Designing an antibody Fv against a cupin domain

How does an antibody grip a surface where strands and loops set greasy side chains beside charged ones? Burying hydrocarbon pays, but every polar group stripped of water needs a new partner. Our target, a cupin domain-containing protein from Actinomycetes, poses this problem.

Target sequence: MSGLWRIGPEEGAEFPYKPADTDTFHVIEGEAELETPDGEKIEVVAGGIYSFPAGFTATWRTRSPFMKFFVVG

Starting Fv: VH: EVQLVESGAEVKKPGSSVKVSCKASGYPFKIYDMHWVRQAPGQGLEWMGGIMPMYEYEYYAQKFQGRVTITADESTSTAYMELSSLRSEDTAVYYCARTPPGSYYGMDVWGQGTTVTVSS VL: QSALTQPASVSGSLGQSVTISCTGTSSYIGAGKYVSWYQQHPGKAPNLMIYENKRASGVSNRFSGSKSGNTASLTISGLQAEDEADYYCSSYNWKLGYVFGGGTKLTVL

The predicted pose of the binder on its target:
């Protein structure tokens, strides 16, 4: 399953990121940070391709207007 | 055809709870967000909360925090909204509505509405 | 007392144009915020008309949305009898979620 995921320009927007299935995505616009419960920080930036397995847990922090093309499953 | 079909009308007493279901069909349930919006008789639309099944994340309007629980069952493509400690003011039509994931989208498909009447 | 303010009612004659306003703070309507518009006939669920200033699928080109500053506008041209309905604006804020305006009753004269 695939689609576009977009979030607005609000800096500091954050929510728990916990993909129910493997979430693979290409960042089309913007950047965000994922912080794991252990304090590891992962930057996701435009042009990058990222994949996180089902059950991965982090805090998603949007750093700019953000758009990704995602494939779940 | 994309459809959201809600459970039937409910008559409830003050202090009880109600759980409304929303069965989705015709689209990939997991990747769309589901929202609950209510409308009291003669009143406007009021967003209660939503769920992102793709991220196992639910969020609520502050007014309903602590009284509403929103869940989803991906195996049956069904979302649920449970409202507890009912009062007469909770008498309303309760809609489910979907959005594509993220903040830029409108609610493009709505359920038919579930009338919940709270009376003694 | 909605966070988005709409006039309670507007009216227009058949064939004319009307504009319905939706005003909020920058946290709801400011730069980068998107406003959606819904039409609701009596006894029916709301129907999405506009999102991101674009018409939803199947919506007549008589409907258009715009935004300037903290005010969004729905413009309906060539008014027809079936346009008589309630209209709601809505926006999203990441802290607060979705909000709806109080609604505007459109009367076609």
């Amino acid at each position: 399953m695939s689609g576009l995921w977009r979030i607005g320009p609000e800096e500091g927007a954050e929510f728990p990121y916990k993909p129910a299935d493997t979430d693979t995505f290409h960042v089309i616009e913007g950047e965000a940070e994922l912080e794991t419960p252990d304090g590891e920080k992962i930057e996701v930036v435009a042009g990058g391709i990222y994949s996180f397995p089902a059950g991965f847990t982090a805090t998603w922090r949007t750093r700019s207007p953000f758009m990704k093309f995602f494939v779940v499953g | 055809e994309v459809q959201l079909v809600e459970s039937g009308a409910e008559v409830k007493k003050p202090g009880s709870s109600v759980k409304v279901s929303c069965k989705a069909s015709g689209y990939p349930f997991k990747i769309y967000d589901m929202h609950w919006v209510r409308q009291a008789p003669g009143q406007g639309l009021e967003w209660m909360g939503g769920i992102m099944p793709m991220y196992e994340y639910e969020y609520y309007a502050q007014k309903f925090q602590g009284r509403v629980t929103i869940t989803a069952d991906e195996s049956t493509s069904t979302a649920y909204m449970e409202l507890s400690s009912l009062r007469s003011e909770d008498t309303a039509v309760y809609y489910c509505a979907r959005t594509p994931p993220g903040s830029y989208y409108g609610m493009d498909v709505w359920g038919q509405g579930t009338t919940v009447t709270v009376s003694s | 007392q909605s966070a988005l303010t709409q006039p309670a009612s507007v009216s227009g004659s058949l064939g004319q144009s009307v504009t319905i306003s939706c005003t909020g703070t920058s946290s709801y309507i400011g730069a980068g915020k998107y406003v959606s518009w819904y039409q609701q006939h009596p006894g029916k669920a709301p129907n999405l008309m506009i999102y991101e200033n674009k018409r939803a699928s199947g919506v007549s080109n008589r409907f258009s949305g715009s935004k300037s500053g903290n005010t969004a506008s729905l413009t309906i041209s060539g008014l027809q009898a079936e346009d008589e309905a309630d209209y709601y604006c809505s926006s999203y804020n990441w802290k607060l979620g979705y909000v709806f305006g109080g609604g505007t009753k459109l009367t076609v004269l």

HC and LC mark the binder's heavy and light chains, each numbered sequentially. Every structure and binding effect here, however plausible, is computed rather than measured. Each mutant is compared with the parent sequence, the best design so far.

After LC G32->Y, how well does this Fv bind?

Prediction: Probably better than before. The starting Fv cannot be placed reliably on the target, whereas the mutant settles with its new CDR-L1 tyrosine against target P9. Aromatic rings pair well with proline, so this may supply a foothold that glycine cannot. The edit joins the parent sequence.

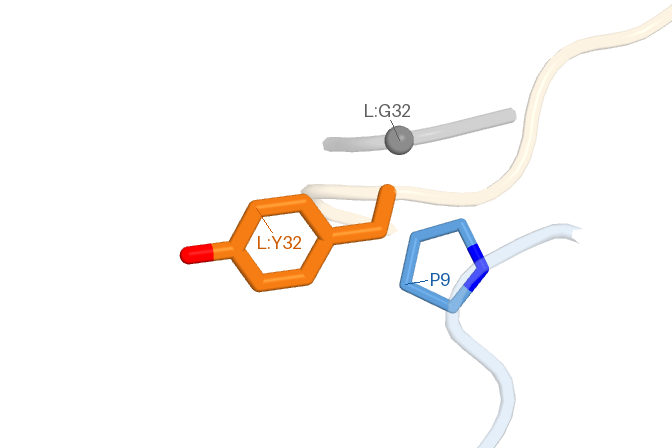
LC G32->Y beside target P9, with the old side chain in gray, the new in orange and target residues in blue. Here and below, any dashes link polar atoms that lie close in one sampled model; some don't hold up in repeat predictions, and the text doesn't count them.

Is the HC G102->S mutant worth synthesizing if we want tighter binding?

Prediction: Probably not; binding looks unchanged. This CDR-H3 glycine grazes target W5 and R6, while serine rests more fully on R6. That contact apparently adds little, and glycine stays.

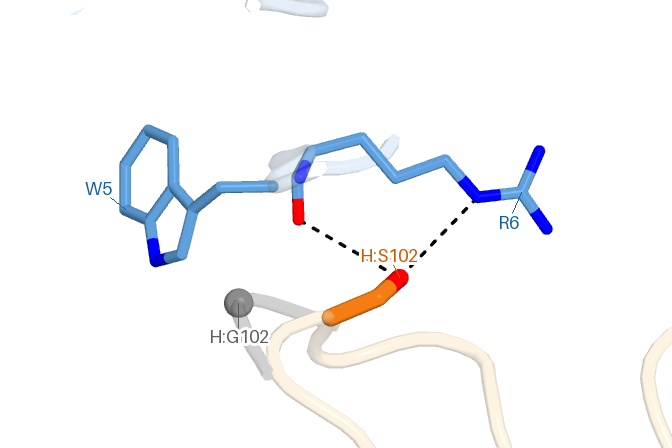
HC G102->S with target W5 and R6.

Does HC Y57->W make the Fv less effective at binding?

Prediction: Yes, far less effective. The CDR-H2 tyrosine lies against target P16, but the mutant has no dependable binding position. The larger indole may not fit where a single ring does.

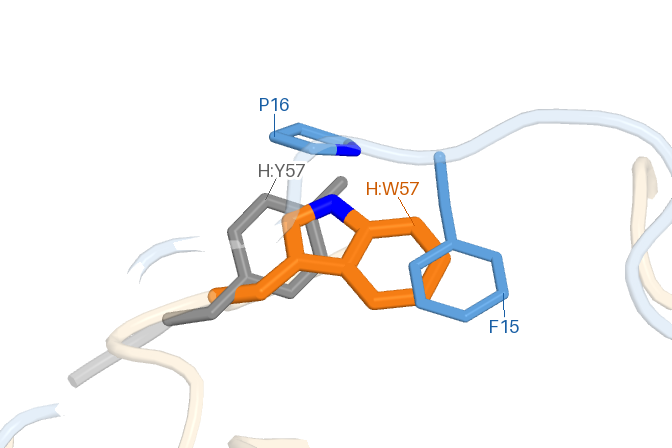
HC Y57->W with target F15 and P16.

How well does the Fv bind after HC P101->E?

Prediction: Probably far less well. This CDR-H3 proline only brushes target L4, W5 and R6, yet with glutamate the complex becomes uncertain. Such light contacts explain little; perhaps proline's rigidity shapes the loop.

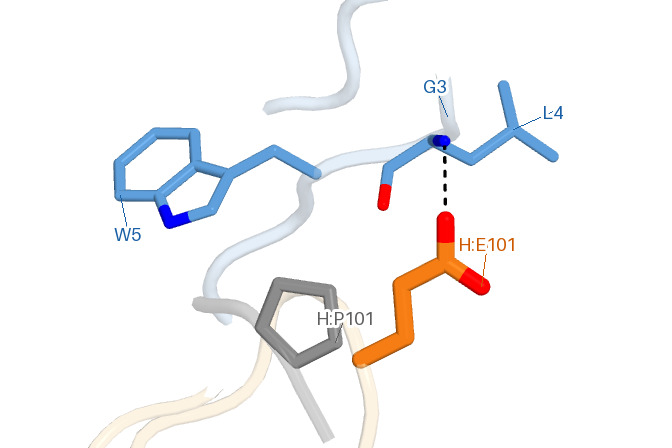
HC P101->E near target G3, L4 and W5.

Would HC Y55->Q be worth making for a tighter grip?

Prediction: No, it probably binds much worse. From CDR-H2, tyrosine nestles against target W5, Y17 and P19 and hydrogen-bonds to K68. Glutamine yields no convincing complex, plausibly because its amide cannot replace a broad aromatic face.

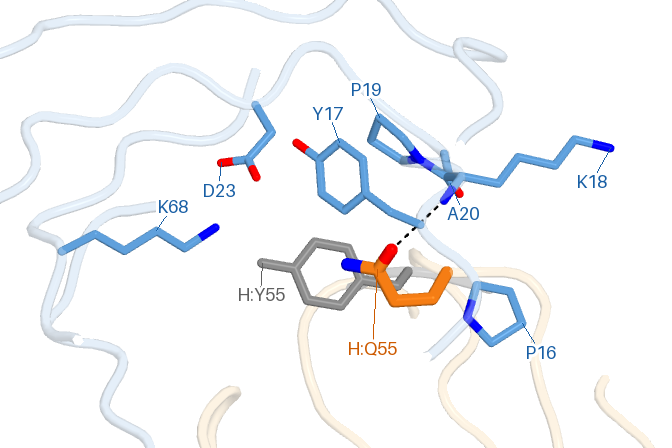
HC Y55->Q among target residues including Y17, P19 and K68.

Does HC Y55->W weaken binding?

Prediction: Yes, binding is likely weaker, and the Fv's placement becomes unreliable. Tryptophan is still aromatic, but it is bulkier and lacks the hydroxyl available to target K68. Aromatic character alone seems insufficient.

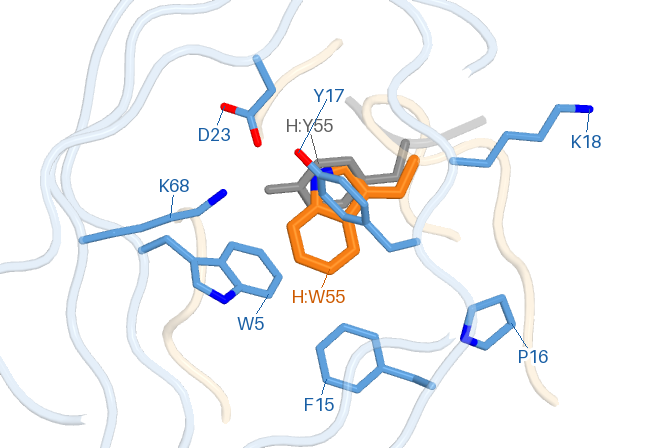
HC Y55->W among target residues including W5, F15, Y17 and K68.

With HC G102->E in place, how well does the Fv bind?

Prediction: Probably far better. Where glycine skimmed target W5 and R6, glutamate lies against L4, and their backbones hydrogen-bond. Meanwhile the backbone of target R6 changes partners, from HC S103 to HC P101.

CDR-H3 thus appears to pair with the target strand in a new register. Glutamate's negative charge may suit the neighborhood of R6 as neutral serine does not, although no salt bridge between glutamate and R6 is modelled. We carry this edit forward.

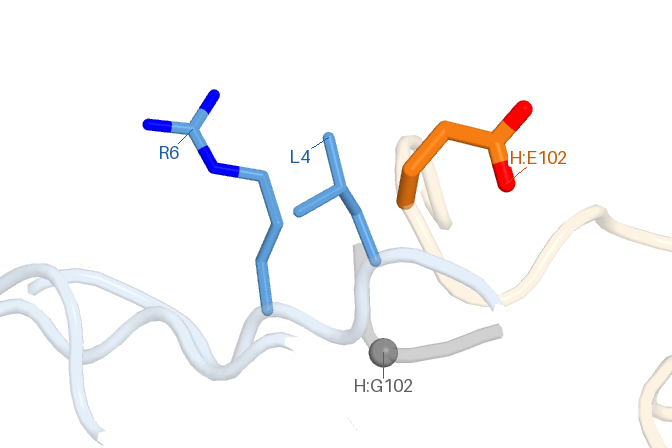
HC G102->E with target L4 and R6, the old binder laid onto the new pose.

If tighter binding is the goal, should we synthesize HC I31->M?

Prediction: No, it probably binds far worse. In CDR-H1, isoleucine touches target M1 and F70. Methionine keeps M1 but trades F70 for V72. Elsewhere, HC K30 loses its packing against target M1, as does HC Y55 against target W5. The compact, branched side chain may help seat its neighbors.

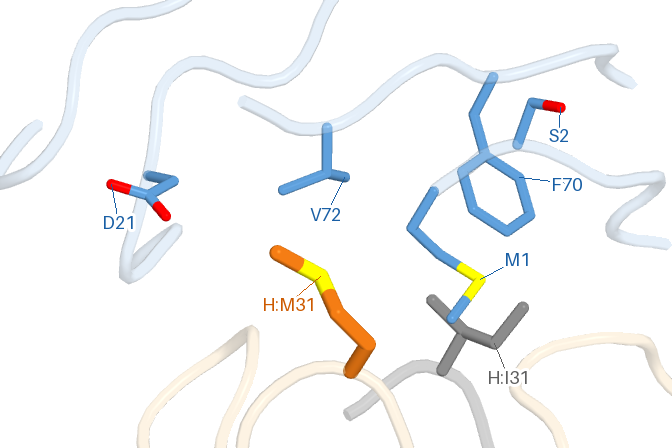
HC I31->M with target M1, S2, D21, F70 and V72.

Does HC E102->R leave the binder less effective?

Prediction: Yes, much less effective. Glutamate's packing and backbone bond with target L4 give way to no trustworthy arrangement. Arginine has the same backbone atoms, so its bulk or repulsion from target R6 is the likelier cause.

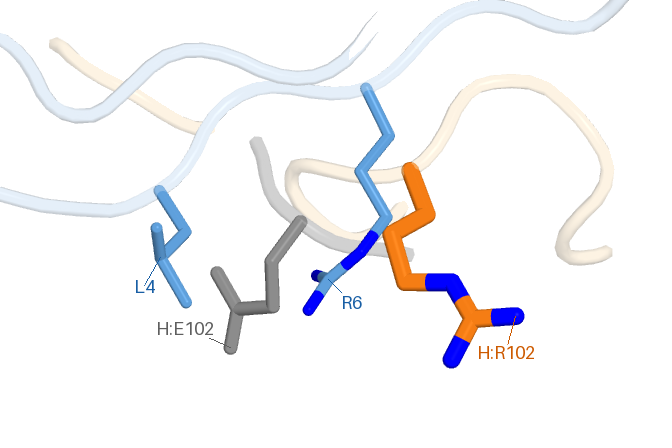
HC E102->R beside target L4 and R6.

How does binding fare after HC Y55->F?

Prediction: Probably worse than before. In the current parent sequence, tyrosine contacts target W5, F15, Y17, K18 and P19 and hydrogen-bonds to D23 and K68. Phenylalanine retains only the aromatic partners. Since the edit removes just the hydroxyl, that group appears to matter alongside the ring.

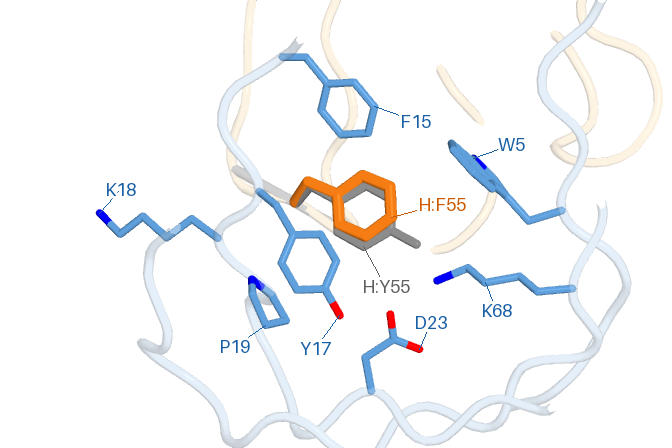
HC Y55->F among target residues including W5, F15, Y17, D23 and K68.

Is HC M52->Y worth synthesizing for higher affinity?

Prediction: No, it probably binds worse. This CDR-H2 methionine scarcely reaches target W5, while tyrosine presses against it. However, HC M54 leaves target F70 for P19, D21 and D23. The added contact may come at the price of pushing a hydrophobic neighbor into more polar surroundings.

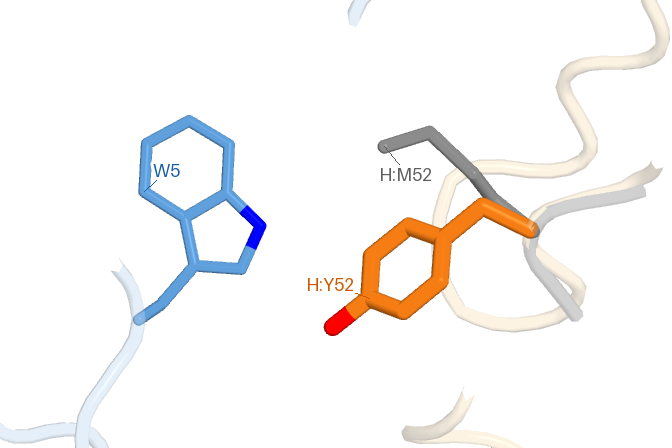
HC M52->Y beside target W5.

Does HC M54->W reduce the Fv's ability to bind?

Prediction: Yes, greatly. This CDR-H2 methionine rests on target F70 and V72 and makes a backbone hydrogen bond with A20. With tryptophan, no reliable complex emerges. A flexible chain presumably fits this hydrophobic patch better than a wide, rigid ring.

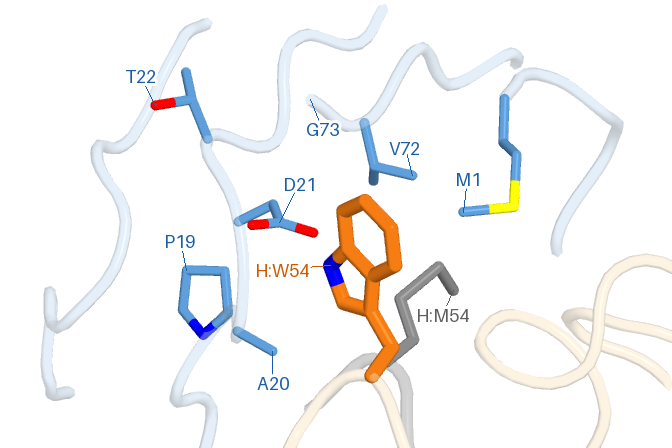
HC M54->W laid onto the earlier design's pose, near target residues including P19, A20, D21 and V72.

After HC I31->F, how well does the Fv hold its target?

Prediction: Probably far less well. Isoleucine sits against target M1 and F70, whereas the mutant cannot be positioned with confidence. Both phenylalanine and methionine are hydrophobic, so shape seems to be what counts here.

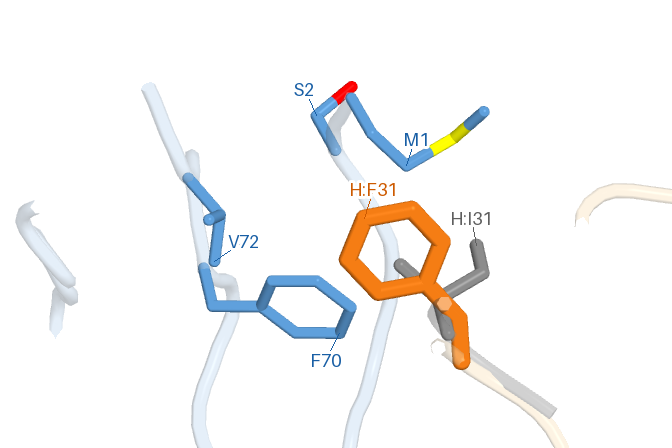
HC I31->F with target M1, S2, F70 and V72.

Does HC E56->F merit synthesis as a route to tighter binding?

Prediction: No, it likely binds worse. Either side chain at this CDR-H2 position touches target A20, but only glutamate forms a salt bridge with K18. Losing that charge pair is the simplest explanation.

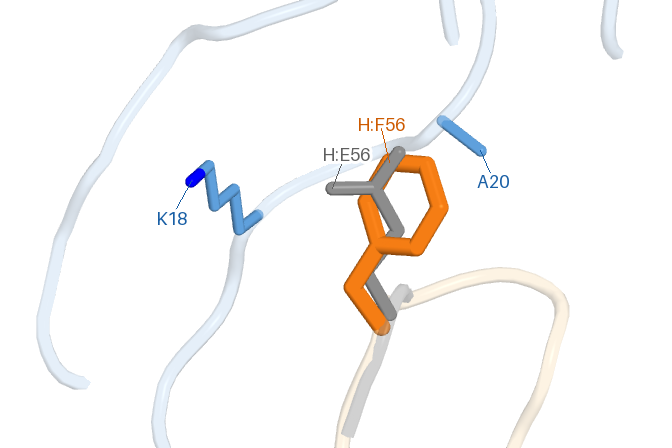
HC E56->F with target K18 and A20.

Does HC P53->L render the Fv less effective?

Prediction: No, probably more effective. Both residues make only glancing contact with target A20, so direct packing does not explain the gain. Nearby, HC M52 picks up target F15 while HC M54 loses target V72. Replacing proline may let CDR-H2 settle differently. The edit enters the parent sequence.

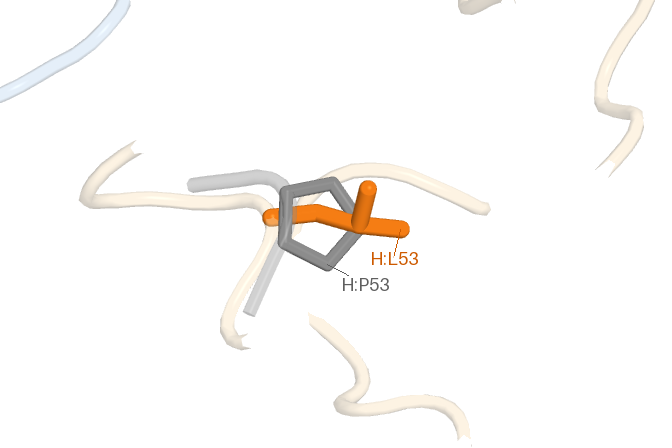
HC P53->L, with no target residue close enough to be drawn.

How well does the Fv bind after HC P101->S?

Prediction: Probably much worse. Proline now lies against target W5 and F70, with a backbone hydrogen bond to R6, and serine leaves the complex in doubt. As with glutamate, losing the rigid, nonpolar ring may unsettle CDR-H3, so proline stays.

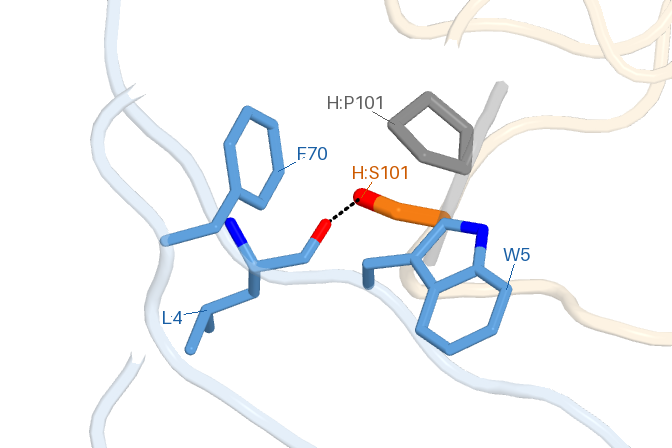
HC P101->S with target L4, W5 and F70.

The best design overall carries LC G32->Y/HC G102->E/HC P53->L. It has a confidently modelled interface and is predicted to bind far better than the start.

Final Fv: VH: EVQLVESGAEVKKPGSSVKVSCKASGYPFKIYDMHWVRQAPGQGLEWMGGIMLMYEYEYYAQKFQGRVTITADESTSTAYMELSSLRSEDTAVYYCARTPPESYYGMDVWGQGTTVTVSS VL: QSALTQPASVSGSLGQSVTISCTGTSSYIGAYKYVSWYQQHPGKAPNLMIYENKRASGVSNRFSGSKSGNTASLTISGLQAEDEADYYCSSYNWKLGYVFGGGTKLTVL

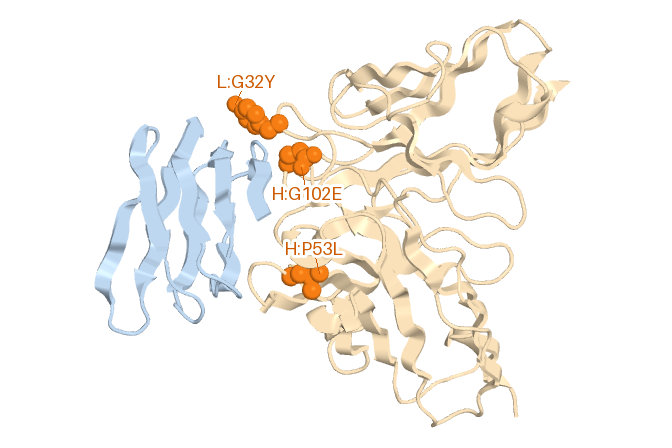
The whole final complex, with the target in pale blue, the binder in pale orange and side chains that differ from the start as orange spheres.

What, then, does this target want? The predictions favor closely fitted nonpolar side chains around target M1, W5 and F70: isoleucine at HC 31, methionine at HC 54 and proline at HC 101. They favor tyrosines at LC 32 and HC 57, against target P9 and P16, and at HC 55, where the ring meets target aromatics and the hydroxyl reaches K68. Leucine is preferred to proline at HC 53, probably for an indirect reason.

On the polar side, they favor glutamate at HC 102, where CDR-H3 pairs with the backbone of target L4 and R6, and at HC 56, opposite target K18. Salt bridges from HC K30 to target D21 and from LC E52 to target R6 also feature in the model, though no mutant probes them.

The predictions discourage larger rings at HC 31, 52, 54, 55 and 57, arginine at HC 102, and giving up the HC Y55 hydroxyl, the HC E56 charge or the HC P101 ring. Here, fit and suitable polar partners are expected to count for more than added bulk.